# Mutating a minibinder against dynein light chain from Eucestoda

Target sequence: MSSHQHNRCHGKKGSNDPCDVRAKFVSKDLHEKNETLFLEVVQTACQLYDDLVDLSTAIKQTMDEKYGPTWHVVVGPNFASHIMHEKNAFAHIKCNNLSFLIYKYG

Starting binder sequence: QRRPPLFPLNLTYPFRDGGRRARGTISIVLYTDTPDVVIAQPDFILRYRDGRFVLTIDEDAGMTREEALAIFGEDIPEENLTIRFRRR

Folding the sequences together gives this model.
Amino acid sequence: MSSHQHNRCHGKKGSNDPCDVRAKFVSKDLHEKNETLFLEVVQTACQLYDDLVDLSTAIKQTMDEKYGPTWHVVVGPNFASHIMHEKNAFAHIKCNNLSFLIYKYG
Amino acid sequence: QRRPPLFPLNLTYPFRDGGRRARGTISIVLYTDTPDVVIAQPDFILRYRDGRFVLTIDEDAGMTREEALAIFGEDIPEENLTIRFRRR
Repeated sequence: MSSHQHNRCHGKKGSNDPCDVRAKFVSKDLHEKNETLFLEVVQTACQLYDDLVDLSTAIKQTMDEKYGPTWHVVVGPNFASHIMHEKNAFAHIKCNNLSFLIYKYG
Repeated sequence: QRRPPLFPLNLTYPFRDGGRRARGTISIVLYTDTPDVVIAQPDFILRYRDGRFVLTIDEDAGMTREEALAIFGEDIPEENLTIRFRRR
């Protein structure tokens, strides 16, 4: 873990520290080499934005740039879903008490 | 008091995939205690908040208001659906 005493939020550690933004997988279908990038993309978005439209837009744009179109994002505190996705192109991530579905289809 | 209803959304919609027209499908259930959900798709954003939906459609998607009402209005009462168009 790189959450440490010199981050922008005074380096404090805690499960509910609002400045210690940590993303974690709930489930995934990803090539192993890409897992860290998916977590970093979500963590970065959460550090920059609070609004769900801004969060989803930033994540989708980053994924389309890095891996090519076409990525889809769902974000909210609570929902259930059934989606179709391409192999090695699905992540369900929790960060800041929000769930993010990030997947490629088409 | 009364619990808000569950909102199942079962949508089949056109979108552009690398310049081609493709079809997307999503099934999602909004729980009664969710305050906010954003569904960001290639050519639109659908936001649920406080019992209302705002659908924002990219102007270059080629979806008309009539088509949007046909796709989204089956699951969302028109009184709870605001349709907007945006330029990228």

Every structure and binding outcome described here came from computation rather than experiment.

## Design 1: Arg47Ile

The binder mutation Arg47Ile was predicted to be severely damaging. Arg47 had formed a salt bridge with target Asp51 and rested against target Val53. Isoleucine cannot pair with a carboxylate, a plausible cause, although the mutant could not be placed reliably on the target. The starting binder remained the parent sequence.

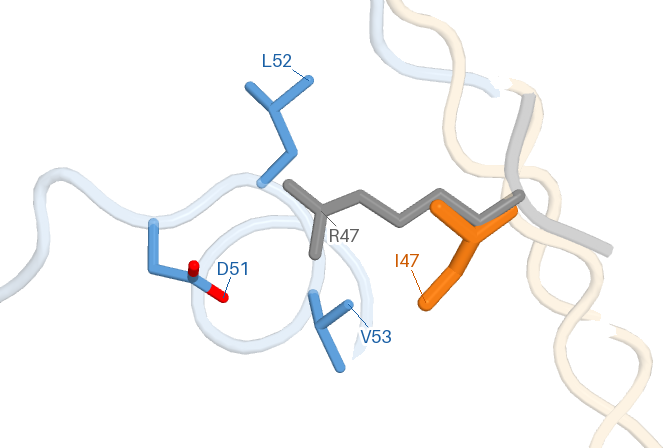
Arg47Ile beside target Asp51, Leu52 and Val53, with the old side chain gray, the new one orange and target residues blue. Dashes in these pictures mark polar contacts in a single prediction; the discussion ignores those that don't recur across predictions.

## Design 2: Phe15Trp and Pro42Asn

Together, Phe15Trp and Pro42Asn greatly underperformed the parent sequence in silico. Phe15 had lain against target Thr70 and Tyr105, and Pro42 against target Thr70 and His72. No dependable binding arrangement emerged for the mutant, so neither the larger ring nor the loss of proline's rigidity could be singled out.

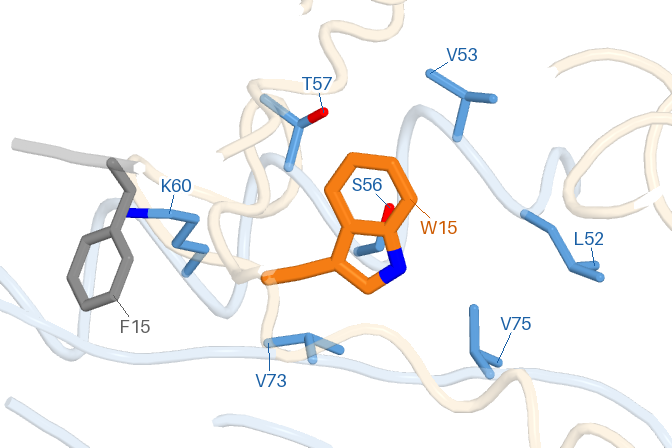
Phe15Trp, overlaid on the parent's pose, with target residues including Leu52, Ser56, Lys60 and Val73.

## Design 3: Ala40Asn

Ala40Asn was predicted to be highly advantageous. This position, in the binder's third strand, kept its backbone hydrogen bond and packing with target Val73. Asparagine also reached a target helix, touching Ser56 and hydrogen-bonding to Ser56 and Thr57. Engaging a surface beyond the reach of alanine's methyl group probably explained the gain. This design became the parent sequence.

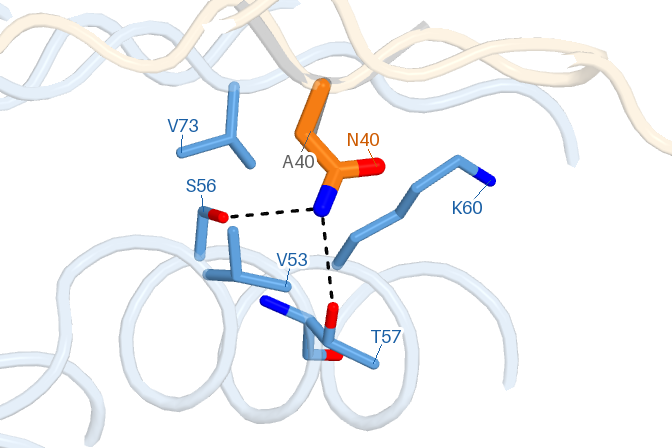
Ala40Asn with target Ser56, Thr57 and Val73.

## Design 4: Ile28Trp

In silico, Ile28Trp underperformed the parent sequence. On the binder's second strand, isoleucine had met target Phe79, whereas tryptophan lay against target Val74 and Ser81. Contacts shifted elsewhere too: binder Arg23 gained a hydrogen bond to target Tyr105, while binder Ile45 left target Val53. The bulky indole may have altered how the binder sat.

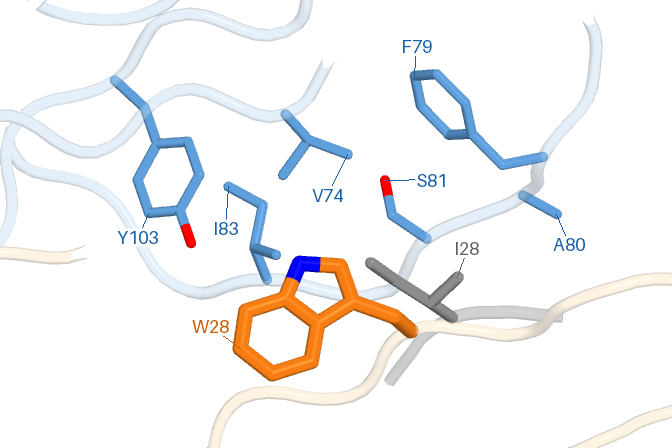
Ile28Trp among target Val74, Phe79 and Ser81.

## Design 5: Leu6Ala and Asp17Ala

The pair Leu6Ala and Asp17Ala outperformed the parent sequence in silico, and both were carried forward. Position 6 had no lasting target contact in either form. Position 17, also in the first strand, gave up a hydrogen bond to target Thr70 but stayed against target Gly106. Removing negative charge near the target's C-terminus may have helped, though neither mutation was tested alone.

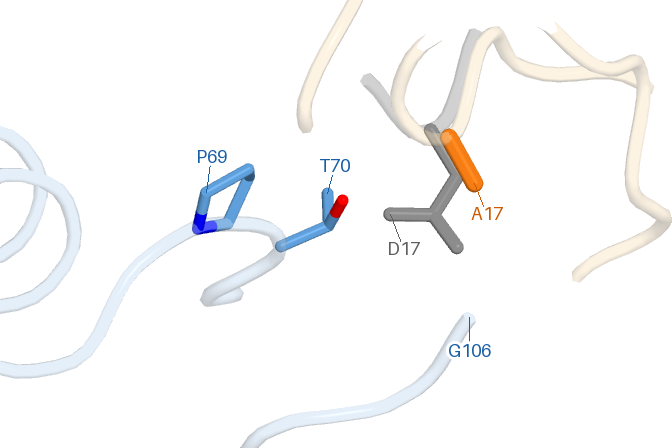
Asp17Ala near target Pro69, Thr70 and Gly106.

## Design 6: Glu74Arg

Glu74Arg was predicted to be tolerated, with essentially no change, and was not adopted. Neither side chain engaged the target from this site in the binder's helix, which probably explained the indifference to charge reversal.

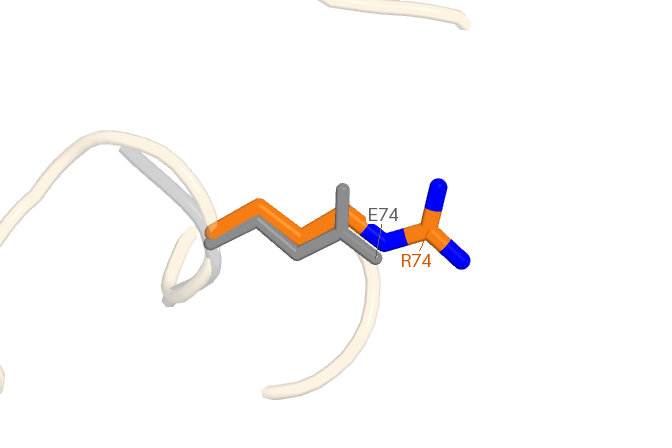
Glu74Arg, with no target residue close enough to draw.

## Design 7: Gln41Tyr

Predictions marked Gln41Tyr as severely damaging. The third-strand glutamine had both touched and hydrogen-bonded to target His72. Tyrosine still touched that histidine but bonded to target Tyr103 instead. Binder Phe15 lost its packing with target Thr70 and His72, as did binder Asn40 with target Val73, suggesting that the ring was accommodated at its neighbors' expense.

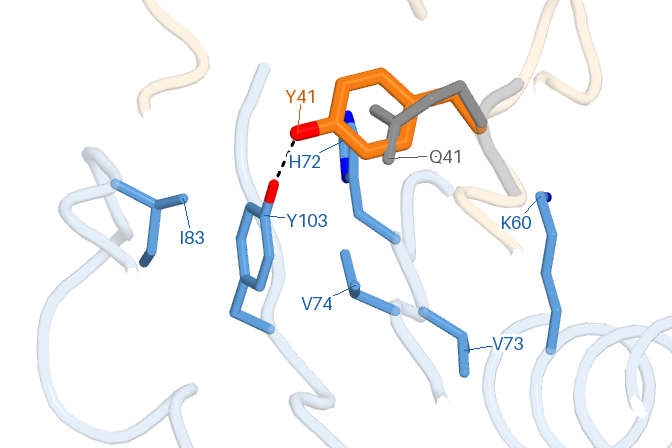
Gln41Tyr with target His72, Val73 and Tyr103.

## Design 8: Tyr31Phe

With Tyr31Phe, the binder roughly matched the parent sequence in silico. Both rings leaned on target Phe79, and binder Val37 picked up a contact there too. The hydroxyl appeared dispensable, but the parent sequence kept its tyrosine.

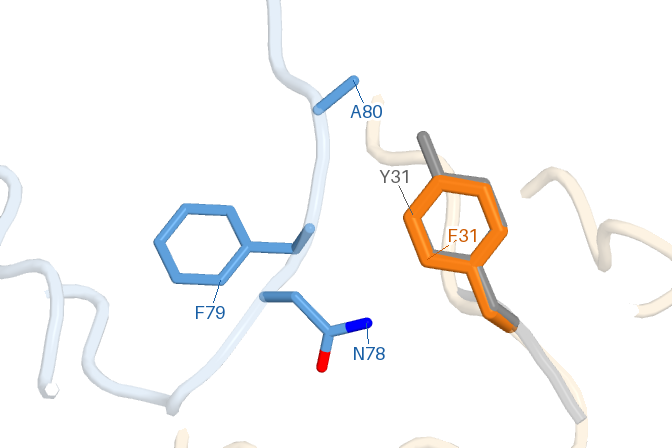
Tyr31Phe beside target Asn78, Phe79 and Ala80.

## Design 9: Ala17Asn and Ile28Trp

Combining Ala17Asn with Ile28Trp was predicted to be very damaging. Asparagine preserved alanine's contact with target Gly106, while tryptophan again traded target Phe79 for Val74 and Ser81. Binder Phe15 also parted from target Thr70. Tryptophan had already underperformed alone and probably contributed, but asparagine's share was unresolved.

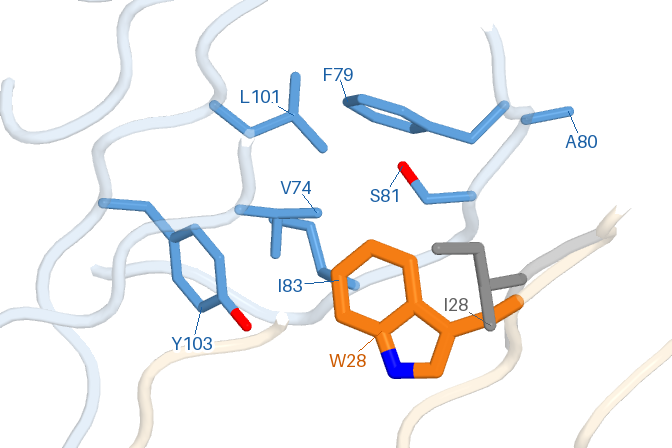
Ile28Trp with target Val74, Phe79, Ser81 and Leu101.

## Design 10: Asp33Asn and Asn40Leu

Asp33Asn and Asn40Leu were predicted to be tolerated together, without real gain, and the parent sequence stood. In the binder's loop, Asn33 hydrogen-bonded to target Asn78, which aspartate had only grazed. Leu40 lost the hydrogen bonds to target Ser56 and Thr57 but packed against target Ser56, Lys60 and Val73, keeping the backbone bond. Nonpolar packing may have replaced polar bonding, or the loop may have offset a loss.

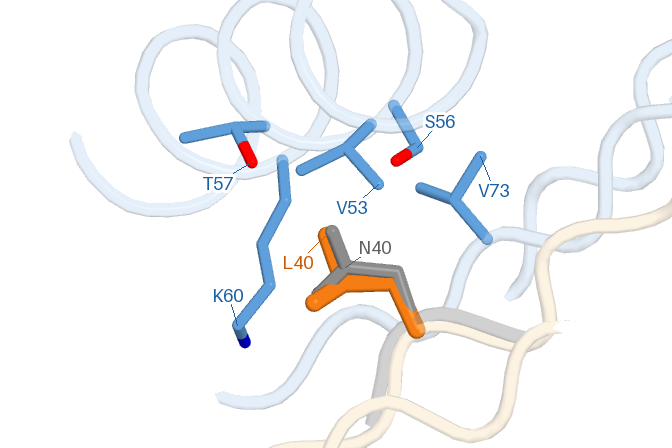
Asn40Leu with target Ser56, Thr57, Lys60 and Val73.

## Design 11: Gln41Ser

Gln41Ser underperformed in silico. Serine retained both the hydrogen bond and the packing with target His72, so its own contacts did not explain the decline. Binder Pro42 gained contact with target Lys60 and, as with Gln41Tyr, binder Asn40 stopped packing against target Val73. Glutamine's length may have held this strand in a better position.

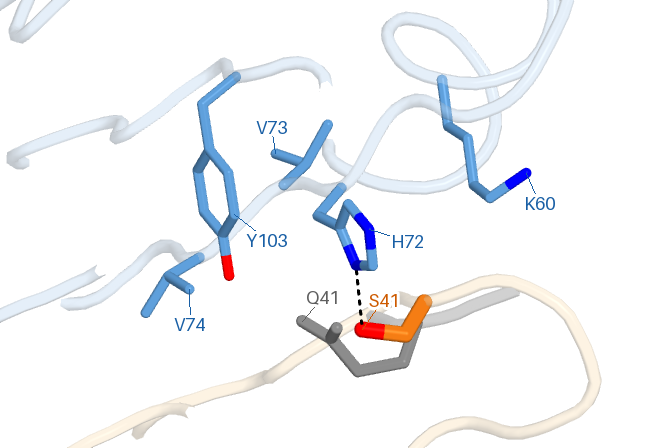
Gln41Ser near target Lys60, His72 and Val73.

## Design 12: Pro8Arg

Pro8Arg was predicted to be advantageous and joined the parent sequence. Neither residue made a persistent target contact. Elsewhere, however, binder Asp33 and Thr34 gained hydrogen bonds to target Asn78, and binder Val37 met target Phe79. Proline lacks the backbone NH used in sheet pairing, so replacing it in the first strand may have helped indirectly.

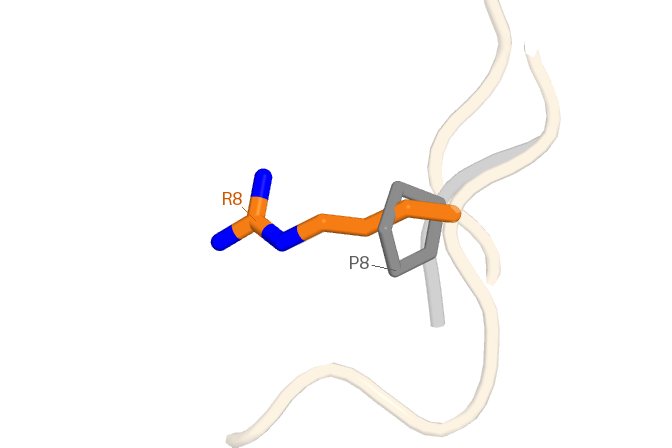
Pro8Arg, with no target residue within drawing range.

## Design 13: Asp33Tyr and Pro35Val

The design carrying Asp33Tyr and Pro35Val underperformed by a wide margin in silico. Tyrosine replaced a hydrogen bond to target Asn78 with simple packing, and valine lost proline's contact with target Pro77. Binder Thr34 also ceased packing against target Asn78. Either mutation could have spoiled the fit between these facing loops.

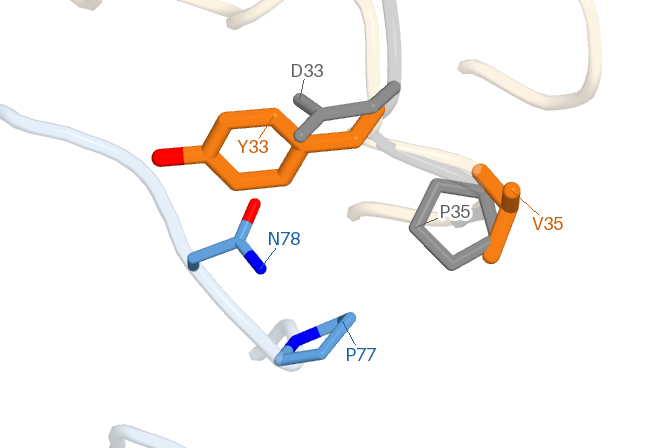
Asp33Tyr and Pro35Val with target Pro77 and Asn78.

## Design 14: Val38Glu

For Val38Glu, the predicted effect was damaging. Glutamate kept valine's backbone hydrogen bond to target Val75 and its contacts with target Leu52 and Val53, and added packing against Val75. Binder Ile45, however, lost target Val53. Placing a carboxylate among these nonpolar side chains probably carried a desolvation cost.

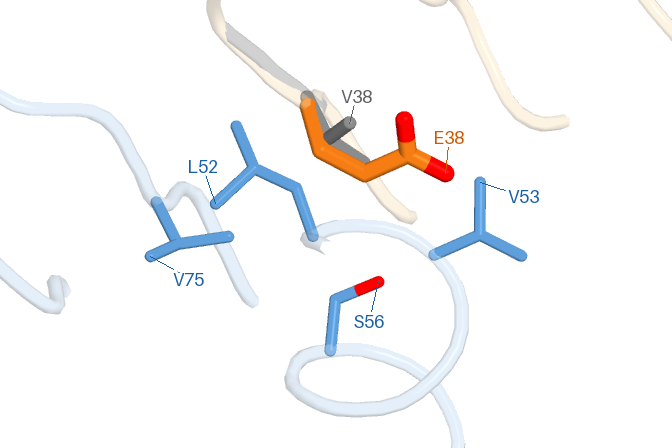
Val38Glu among target Leu52, Val53 and Val75.

## Design 15: Arg20Leu and Val29Leu

Arg20Leu with Val29Leu underperformed the parent sequence in silico. Position 20 lost a marginal contact with target Gly106. Position 29, also in the second strand, kept its backbone hydrogen bond to target Ala80 and added packing there, while binder Thr34 packed against target Asn78 no longer. These small shifts offered no clear explanation.

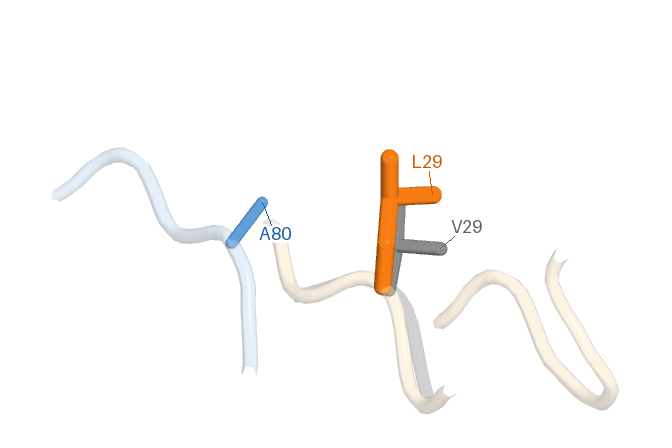
Val29Leu beside target Ala80.

## Design 16: Ile26Val and Ile28Gly

Ile26Val and Ile28Gly were jointly predicted to be severely damaging. The isoleucines had rested on target Ile83 and Phe79, respectively, whereas their smaller replacements only brushed the surface. A new hydrogen bond from binder Gln41 to target Tyr103 did not compensate. Lost hydrophobic packing was a likely cause, and glycine may also have loosened the strand.

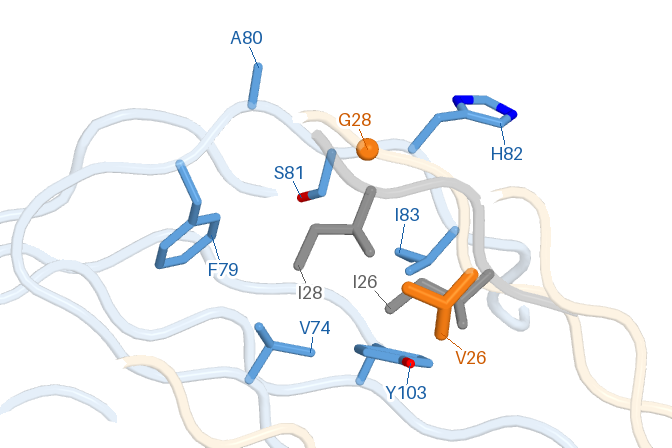
Ile26Val and Ile28Gly with target Phe79, Ser81, Ile83 and Tyr103.

## Design 17: Ile26Arg

In silico, Ile26Arg greatly underperformed the parent sequence. Arginine still touched target Ile83 and extended to target Tyr105. Yet binder Phe15 lost target Thr70 and Gly106, and binder Ala17 lost Gly106 too. A long, charged chain at this largely nonpolar site may have displaced the first strand.

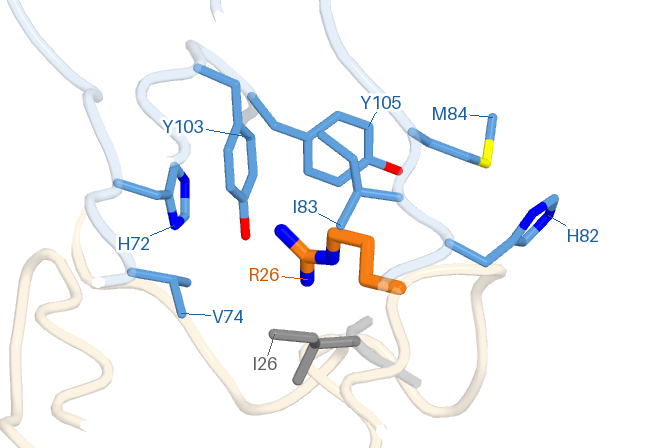
Ile26Arg near target Ile83, Tyr103 and Tyr105.

## Design 18: Thr34Glu

Thr34Glu was predicted to be damaging. Threonine had hydrogen-bonded to target Asn78, including its backbone, whereas glutamate merely touched it. Binder Asp33 also lost its bond to that residue, and binder Tyr31 and Val37 left target Phe79. Unlike a hydroxyl, a carboxylate cannot donate a hydrogen bond, which may have unmoored the loop.

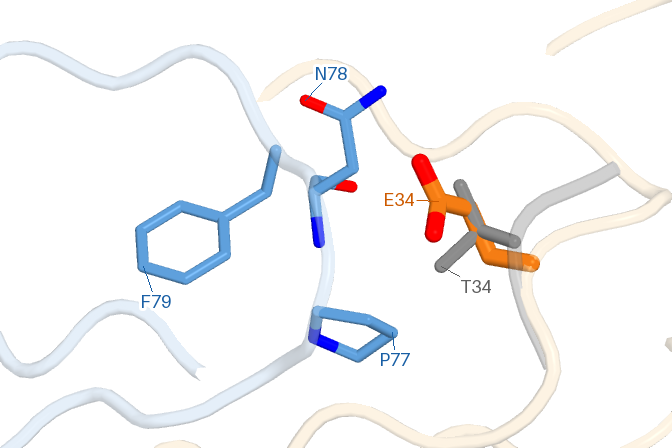
Thr34Glu with target Pro77, Asn78 and Phe79.

## Design 19: Phe7Ala and Asp75Ser

Phe7Ala and Asp75Ser were predicted to be tolerated, making little difference, and were not kept. These sites, in the binder's first strand and helix, had no stable target contact before or after. Binder Ile28 shifted from target Phe79 to Val74 without evident cost.

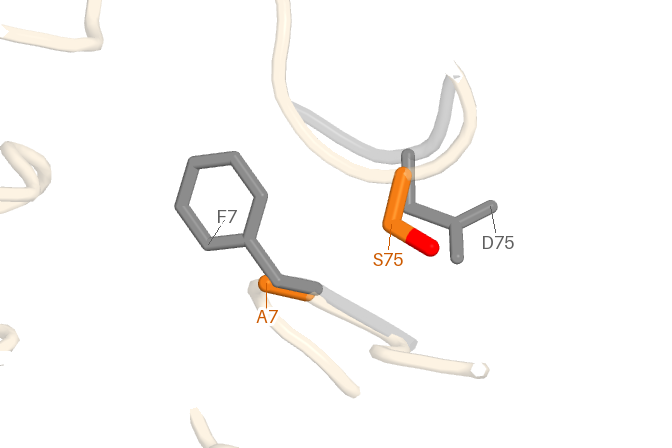
Phe7Ala and Asp75Ser, with no target residue near enough to show.

## The final design and what the predictions favored

Design 12 was the best overall. Carrying Leu6Ala, Pro8Arg, Asp17Ala and Ala40Asn, it far outperformed the starting binder in silico.

Final binder sequence: QRRPPAFRLNLTYPFRAGGRRARGTISIVLYTDTPDVVINQPDFILRYRDGRFVLTIDEDAGMTREEALAIFGEDIPEENLTIRFRRR

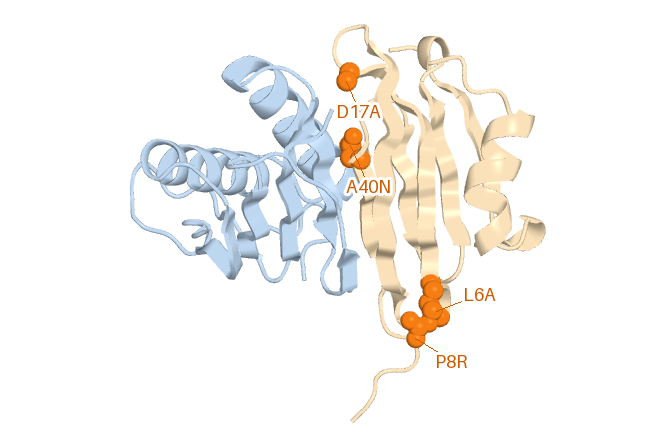
The whole final complex, with the target pale blue, the binder pale orange and side chains that differ from the start as orange spheres.

The predictions favored a binder that paired backbones with two target strands: binder Ser27 and Val29 with target His82 and Ala80, and binder Val38 and Asn40 with target Val75 and Val73. Around this frame they preferred branched, nonpolar side chains at binder positions 26, 28 and 38. Binder Phe15 and Pro42 covered target Thr70 and His72, and either tyrosine or phenylalanine served at position 31.

The preferred polar residues on the binder were Arg47 opposite target Asp51, Gln41 at target His72, and Thr34, alongside a hydrogen-bonding residue at 33, at target Asn78. Position 40 benefited from reaching the target helix, with asparagine or possibly leucine. In the first strand, arginine was favored over proline at 8, as were alanines at 6 and 17 taken together.

The predictions argued against charge at binder positions 26, 34 and 38, large rings at 28 and 41, serine at 41, isoleucine at 47, and shrinking 26 and 28 together. The paired replacements at 15 and 42 and at 33 and 35 were also disfavored. New contacts seldom paid when they came at the expense of neighboring ones.